# Redesigning an antibody Fv against acylphosphatase

The target is an acylphosphatase from Phycisphaerae.

Target sequence: MSSGKVRRSTSFHGRVQGVGFRATVQSIARMHRVSGWVRNEADGSVRCIAEGIGTDLDAFHDAILVRMDAFVTSYRSSESEASDEYRAFVIRD

Starting Fv: VH: EVQLQQSGAELVRPGASVKLSCTASGFTLLIGAMHWVKQRPEQGLEWIGRIEFYDGITEYDPSFQGKATITADTSSNTAYLELSSLTSEDTAVYYCTRKKIKQNGLRMYWGQGTSVTVSS VL: DIQMTQSPASLSASVGETVTITCRASGNINNELAWYQQKQGKSPQLLVYNANTLADGVPSRFSGSGSGTQYSLKINSLQPEDFGSYYCQHYPGGGLWTFGGGTKLEVK

The two are predicted to dock like this:
Amino acid sequence: MSSGKVRRSTSFHGRVQGVGFRATVQSIARMHRVSGWVRNEADGSVRCIAEGIGTDLDAFHDAILVRMDAFVTSYRSSESEASDEYRAFVIRD
Amino acid sequence: EVQLQQSGAELVRPGASVKLSCTASGFTLLIGAMHWVKQRPEQGLEWIGRIEFYDGITEYDPSFQGKATITADTSSNTAYLELSSLTSEDTAVYYCTRKKIKQNGLRMYWGQGTSVTVSS
Amino acid sequence: DIQMTQSPASLSASVGETVTITCRASGNINNELAWYQQKQGKSPQLLVYNANTLADGVPSRFSGSGSGTQYSLKINSLQPEDFGSYYCQHYPGGGLWTFGGGTKLEVK
Repeated sequence: MSSGKVRRSTSFHGRVQGVGFRATVQSIARMHRVSGWVRNEADGSVRCIAEGIGTDLDAFHDAILVRMDAFVTSYRSSESEASDEYRAFVIRD
Repeated sequence: EVQLQQSGAELVRPGASVKLSCTASGFTLLIGAMHWVKQRPEQGLEWIGRIEFYDGITEYDPSFQGKATITADTSSNTAYLELSSLTSEDTAVYYCTRKKIKQNGLRMYWGQGTSVTVSS
Repeated sequence: DIQMTQSPASLSASVGETVTITCRASGNINNELAWYQQKQGKSPQLLVYNANTLADGVPSRFSGSGSGTQYSLKINSLQPEDFGSYYCQHYPGGGLWTFGGGTKLEVK
């Protein structure tokens, strides 16, 4: 029960920087049971690390796309074991 | 598989209005937008506008302001294009289209087109 | 608003030839550009997005290139099924779509 958390790394591609993407992701994260961070990457993508139960992560991902679909052309996600190191969801530089 | 099915051909008189439909199959339309595109005979593609399914907000090309009205009914997975005050310039094929974002890419889905003929 | 100028408007070529279609934007569009193919009586089909990414199922003889304001679609070794119309499209995130005027590719 308590070890159902996973870590999901998602890279969002498209016109995703300079459009309020990170702020929108952080705002959405407040309404979901997820922790981690979102950051602009040097290649122009936005990277999001989120930890939570799989269904919470799916709902979080879908909520991001509902808000930001017009700016996204693709994404790439992968999962790994949750670290439990995050206490909130924050924007990183 | 997502498919877009458009309503049938329309033959209408100048000054009338027409409302075209585009129904998506292959589950929910909660993510993204539906776009409408006009193509006059032997002419290129013209973007009319879009409706975002999440909040119903529309955007139009300025040349279609006052001509086109885009609406949606998410419970039936259907988007609509209404054209008002029809003239011969409105004779065209009208397409609906949408983007679907996927792992590592995207796809574009297009309806089959609806022919509208405005004749006196 | 960004305007898209596509050239040539028409082009005659033979099977096996290589052709290039160009699209010029009135300002920097940051590779938010797609290419479509439309055969007579059919809906448009996506060939390329993000200026140079082939859509699923598109043959490798198609390629997109360019940046800034200048973009091209190249078709190597034309096949009979490649004749038809081609359109570039600017699709700014959150903004208005704009199509180029089109290029009709006809068999010589």

Every structure and binding outcome here is computed, and nothing has been measured. Binder residues carry H: (heavy) or L: (light) and are numbered sequentially along each chain; target residues have no prefix.

## L:G94→L

L:G94, in CDR-L3, only grazes A70 and F71. What does leucine do here?

Predicted binding is reduced, and the starting design remains the baseline. The variant cannot be placed reliably on the target, so the cause is uncertain, though the loop may need glycine's flexibility.

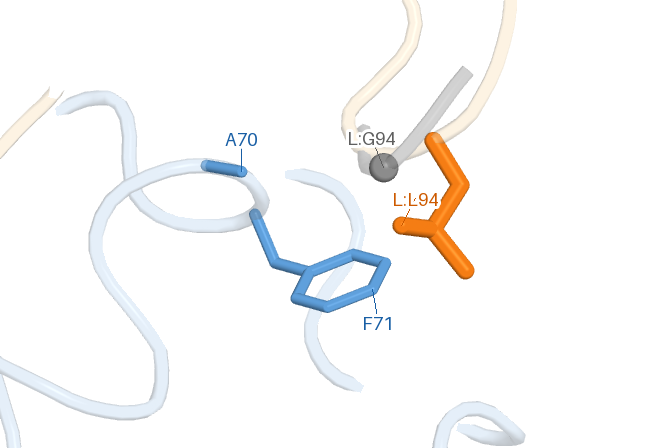
L:G94→L beside A70 and F71, with the old side chain gray, the new one orange and target residues blue. Only one of the repeated predictions is pictured each time, with dashes for its possible hydrogen bonds; some don't hold up in repeat predictions, and the text doesn't count them.

## H:L30→F/H:G32→H/L:G94→F

In CDR-H1, H:L30 brushes V66 and H:G32 brushes D69, while L:G94 lies by A70 and F71. How do rings fare at these light contacts?

The result is a large predicted loss, with no dependable pose. Replacing both glycines may distort their loops, but no single substitution can be blamed.

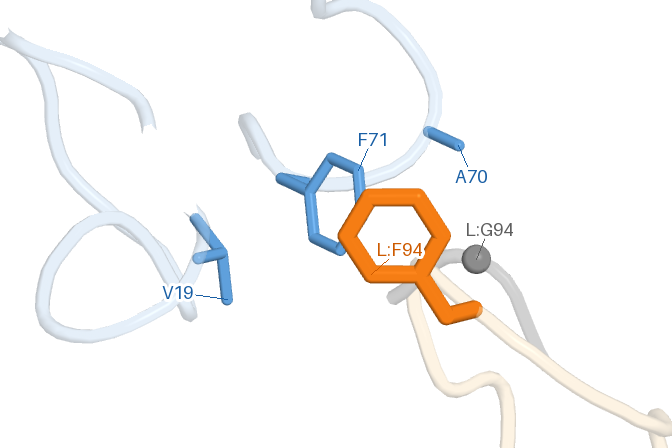
L:G94→F near V19, A70 and F71, overlaid on the baseline pose.

## H:I31→N/H:I101→V/H:L106→N

H:I31 in CDR-H1 rests against the helical residues L65, V66 and D69. In CDR-H3, H:I101 meets D69, V72, S74 and Y75, and H:L106 leans on T73. What if these side chains become polar or shorter?

Predicted binding is sharply reduced, and the placement is unreliable. The asparagines may be costly, since burying an amide without hydrogen-bond partners is unfavorable.

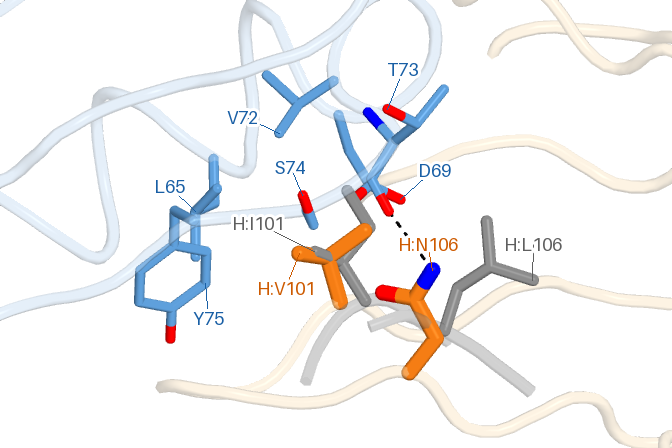
H:I101→V/H:L106→N with L65, D69 and V72 through Y75.

## L:G93→P

The backbone of L:G93, in CDR-L3, hydrogen-bonds to R15. How does proline compare?

The predicted effect is negative. Proline sits against R15 and F71, but the hydrogen bond is gone. Its rigid ring probably restricts the loop in a way the added packing does not repay.

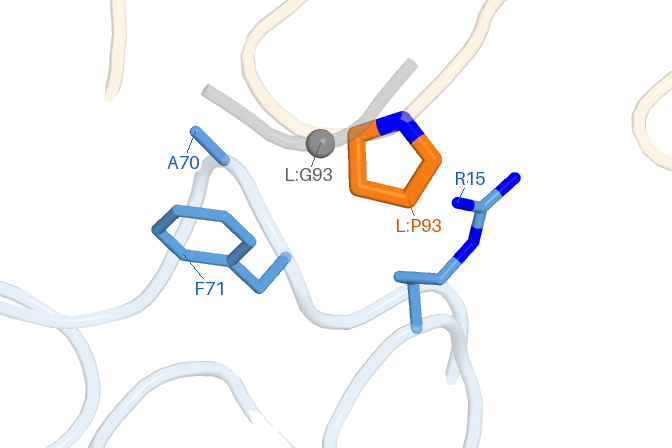
L:G93→P beside R15, A70 and F71.

## H:G105→E/L:G93→K

H:G105 in CDR-H3 skims T73 and S74, and L:G93 has its backbone bond to R15. What happens when both gain a charged side chain?

A large predicted loss follows, without a trustworthy pose. Lysine could be repelled by R15, and either loop could miss its glycine.

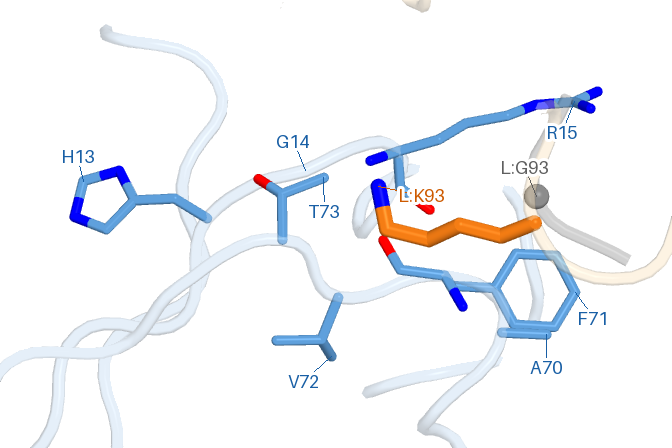
L:G93→K overlaid on the baseline pose, with target residues including R15, A70 and F71.

## H:N104→V/H:L106→G

H:N104 in CDR-H3 bonds backbone to backbone with the strand residue Y75, and H:L106 contacts T73. How do valine and glycine behave along this strand?

The predicted effect is strongly negative, and no clear binding mode emerges. Glycine removes the side chain that covered T73, while branched valine may disturb the backbone pairing.

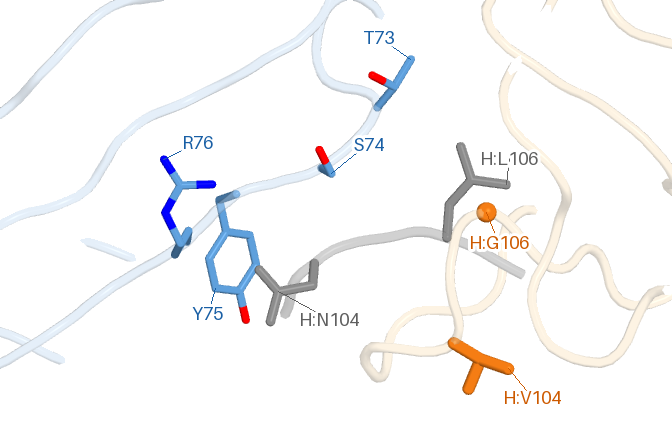
H:N104→V/H:L106→G overlaid on the baseline pose, beside T73 through R76.

## H:I31→T

H:I31 nestles against L65, V66 and D69. What comes of threonine, also branched but smaller and polar?

This substitution alone brings a large predicted loss and leaves the pose uncertain. The helix likely needs a substantial hydrophobic partner here, which also fits the earlier variant containing H:I31→N.

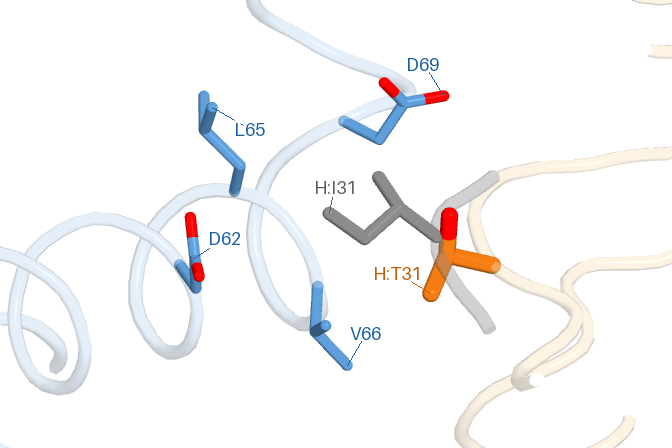
H:I31→T facing D62, L65, V66 and D69.

## H:G105→F/H:L106→P/L:Y91→R

H:L106 presses on T73, H:G105 grazes T73 and S74, and L:Y91 in CDR-L3 just reaches T73. What does rebuilding this cluster do?

Predicted binding is greatly reduced, with no reliable complex to inspect. Phenylalanine and proline may reshape CDR-H3, and arginine may bring an unpaired charge.

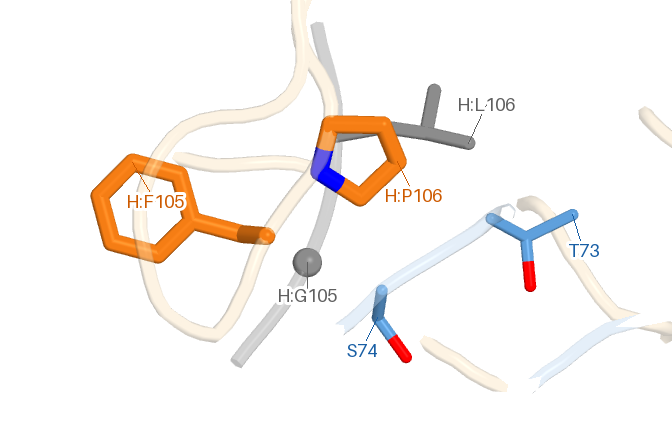
H:G105→F/H:L106→P beside T73 and S74.

## H:L29→F

H:L29 in CDR-H1 makes no consistent contact with the target. What does phenylalanine change?

It gives a predicted gain, and this variant becomes the baseline. H:F29 has no lasting target contact either, so contacts do not explain the result. It might support the loop from within.

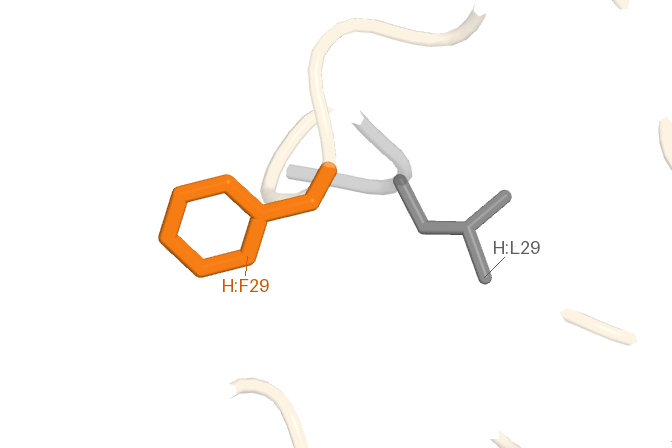
H:L29→F, with no target residue close enough to draw.

## H:Q103→L/L:Y49→Q/L:G93→W

H:Q103 in CDR-H3 lies against Y75 and R76 and hydrogen-bonds to the S77 backbone. Framework residue L:Y49 brushes T73, and L:G93 now lightly touches R15, A70 and F71. How does replacing all three play out?

The predicted loss is large, and the pose is unresolved. Leucine cannot make glutamine's side-chain hydrogen bond, and tryptophan may crowd CDR-L3.

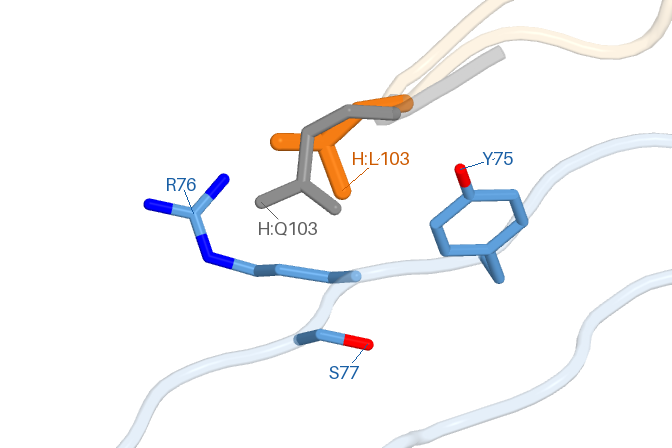
H:Q103→L overlaid on the baseline pose, near Y75, R76 and S77.

## H:T28→R/H:N104→D/L:Y91→F

H:T28 in CDR-H1 has no regular target partner, H:N104 bonds to the Y75 backbone and now also R76, and L:Y91 grazes T73. What follows from adding two charges and removing the tyrosine hydroxyl?

Predicted binding is reduced. Yet H:R28 forms a salt bridge with D62, H:D104 keeps the Y75 bond while packing and pairing with R76, and L:G94 gains a backbone bond to A70. Meanwhile, L:F91 has no steady contact and L:E32 stops packing against R15. Exposed salt bridges may be worth too little to offset such losses.

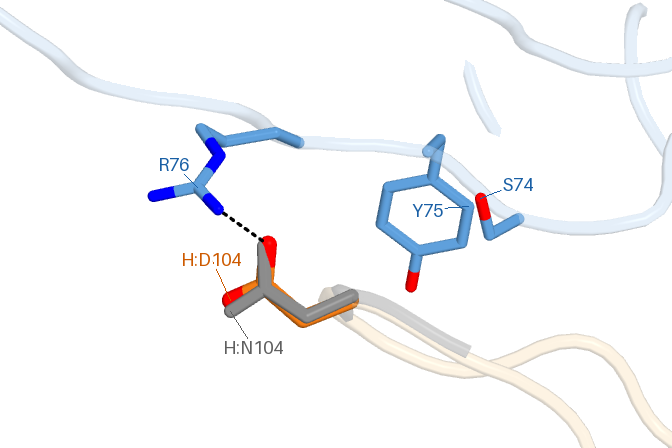
H:N104→D beside S74, Y75 and R76.

## H:L30→T

H:L30 makes only glancing contact with V66. How does threonine fare?

The predicted effect is negative. H:T30 touches V66 just as lightly, so the contacts offer no explanation. Leucine may help shape CDR-H1.

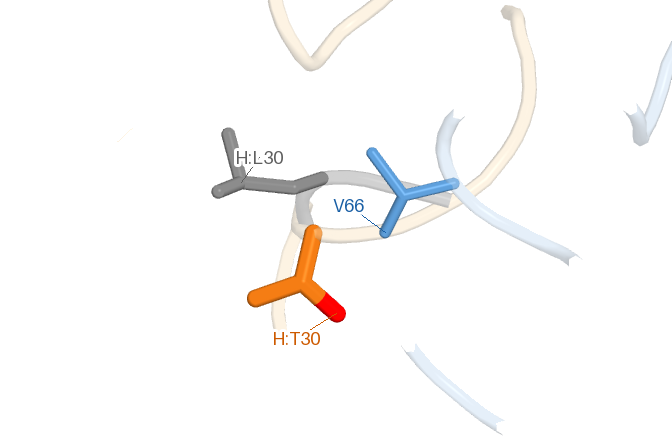
H:L30→T near V66.

## H:N104→D/L:E32→D/L:G94→Y

H:N104 bonds to Y75 and R76, L:E32 in CDR-L1 packs and forms a salt bridge with R15, and L:G94 skims A70 and F71. What do two aspartates and a tyrosine bring?

Together they bring a predicted loss. H:D104 keeps its backbone bond and forms a salt bridge with R76, L:Y94 settles against F71, and L:Y49 now packs against T73. The shorter L:D32 retains the R15 salt bridge but loses the packing. That, or giving up glycine at L:94, may outweigh the additions.

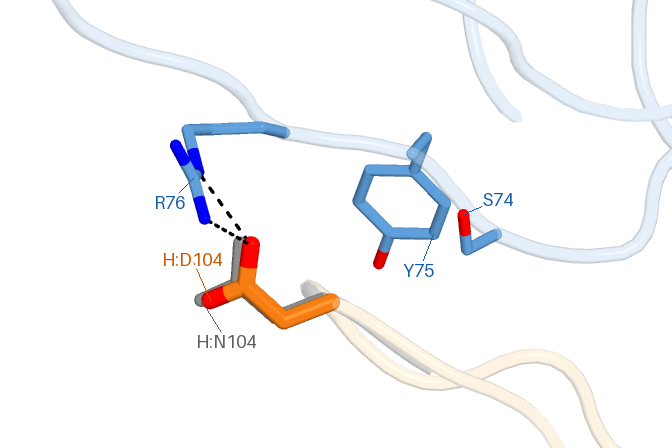
H:N104→D with S74, Y75 and R76.

## H:E52→A/H:I101→V

H:E52 in CDR-H2 just reaches A70, while H:I101 contacts D69, V72, S74 and Y75. What happens when both are trimmed?

Predicted binding is improved, and both substitutions join the baseline. H:A52 has no consistent target contact, and H:V101 keeps V72, S74 and Y75 but leaves D69. Removing an acid with no salt bridge to the target may help, as may a better fit for valine; their effects cannot be separated.

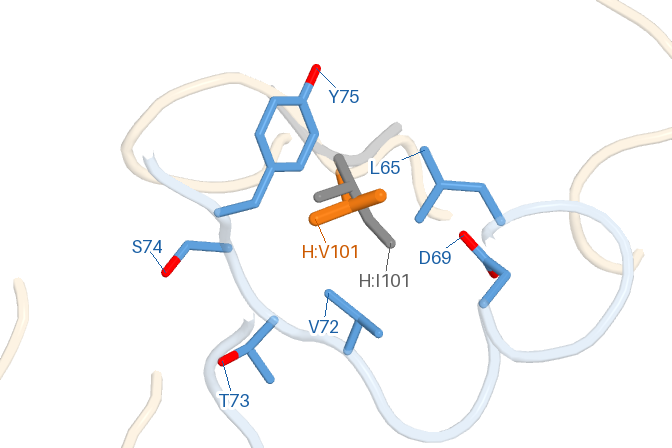
H:I101→V among L65, D69 and V72 through Y75.

## H:T28→N/H:F53→P/L:N30→R

Neither H:T28 nor H:F53 in CDR-H2 steadily contacts the target, and L:N30 in CDR-L1 brushes R15. How do these peripheral substitutions fare?

They yield a predicted gain, and all are carried forward. H:N28 grazes D62, H:P53 has no regular contact, and L:R30 lies against R15 despite their shared positive charge. Arginines can stack, and proline could stiffen CDR-H2, but the contacts do not settle the cause.

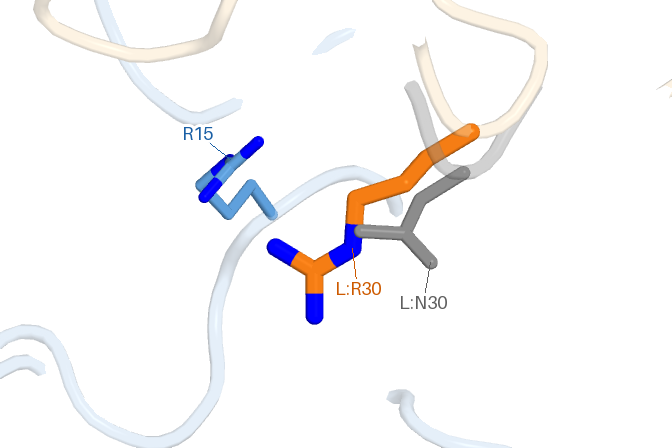
L:N30→R beside R15.

## H:N104→D

H:N104 still hydrogen-bonds to R76 and the Y75 backbone. What does aspartate do on its own?

Predicted binding is essentially unchanged, so the baseline keeps asparagine. The backbone bond persists and the R76 contact becomes a salt bridge, whose benefit may be cancelled by the cost of stripping water from the charges. The earlier losses involving H:N104→D therefore probably depend on the accompanying substitutions.

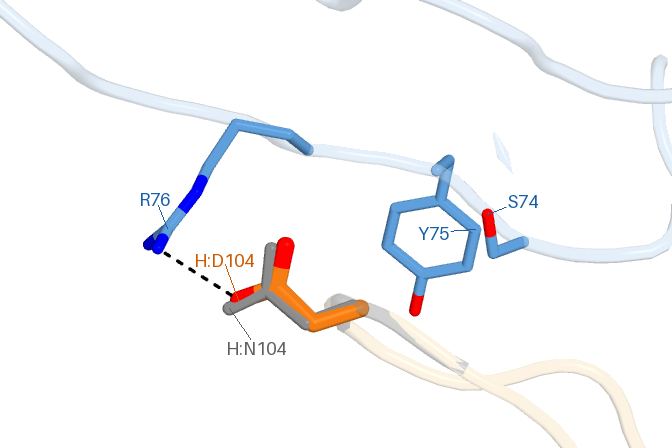
H:N104→D next to S74, Y75 and R76.

## The final design

The best design carries H:T28→N/H:L29→F/H:E52→A/H:F53→P/H:I101→V/L:N30→R. Its predicted binding is greatly improved over the start, and its interface is modelled with confidence.

Final Fv: VH: EVQLQQSGAELVRPGASVKLSCTASGFNFLIGAMHWVKQRPEQGLEWIGRIAPYDGITEYDPSFQGKATITADTSSNTAYLELSSLTSEDTAVYYCTRKKVKQNGLRMYWGQGTSVTVSS VL: DIQMTQSPASLSASVGETVTITCRASGNIRNELAWYQQKQGKSPQLLVYNANTLADGVPSRFSGSGSGTQYSLKINSLQPEDFGSYYCQHYPGGGLWTFGGGTKLEVK

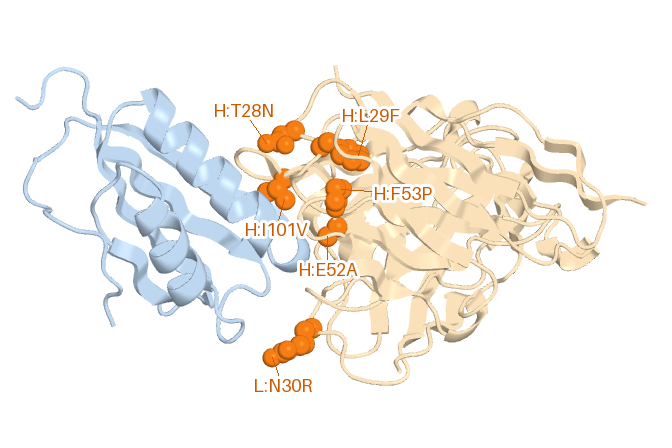
The final complex, with the target pale blue, the binder pale orange and side chains that differ from the start as orange spheres.

## What this target wants

Along the target's helix, the predictions favor hydrophobic packing: H:I31 against D62, L65 and V66, and aromatic H:Y54 against V66 and R67.

Along the strand, they favor compact, nonpolar H:V101 on V72, S74 and Y75, and H:L106 on T73. Polar groups complete the fit. H:K99 bonds to the backbone of D69 and V72, H:Q103 to that of S77, and L:N50 to T73. Position H:104 pairs with the Y75 backbone and accepts asparagine or aspartate.

At R15, the favored design offers a glutamate salt bridge from L:E32, with L:R30 alongside. Nearby it keeps glycines at L:93 and L:94, the latter bonding to the A70 backbone.

The predictions argue against polar residues at H:31, threonine at H:30 and replacing those CDR-L3 glycines. Changes at H:103, H:105 and H:106 also look risky, though they appear only in combinations. Extra salt bridges are no guarantee of a predicted gain: the favored variants preserve the central contacts while trimming side chains or adjusting the loops around them.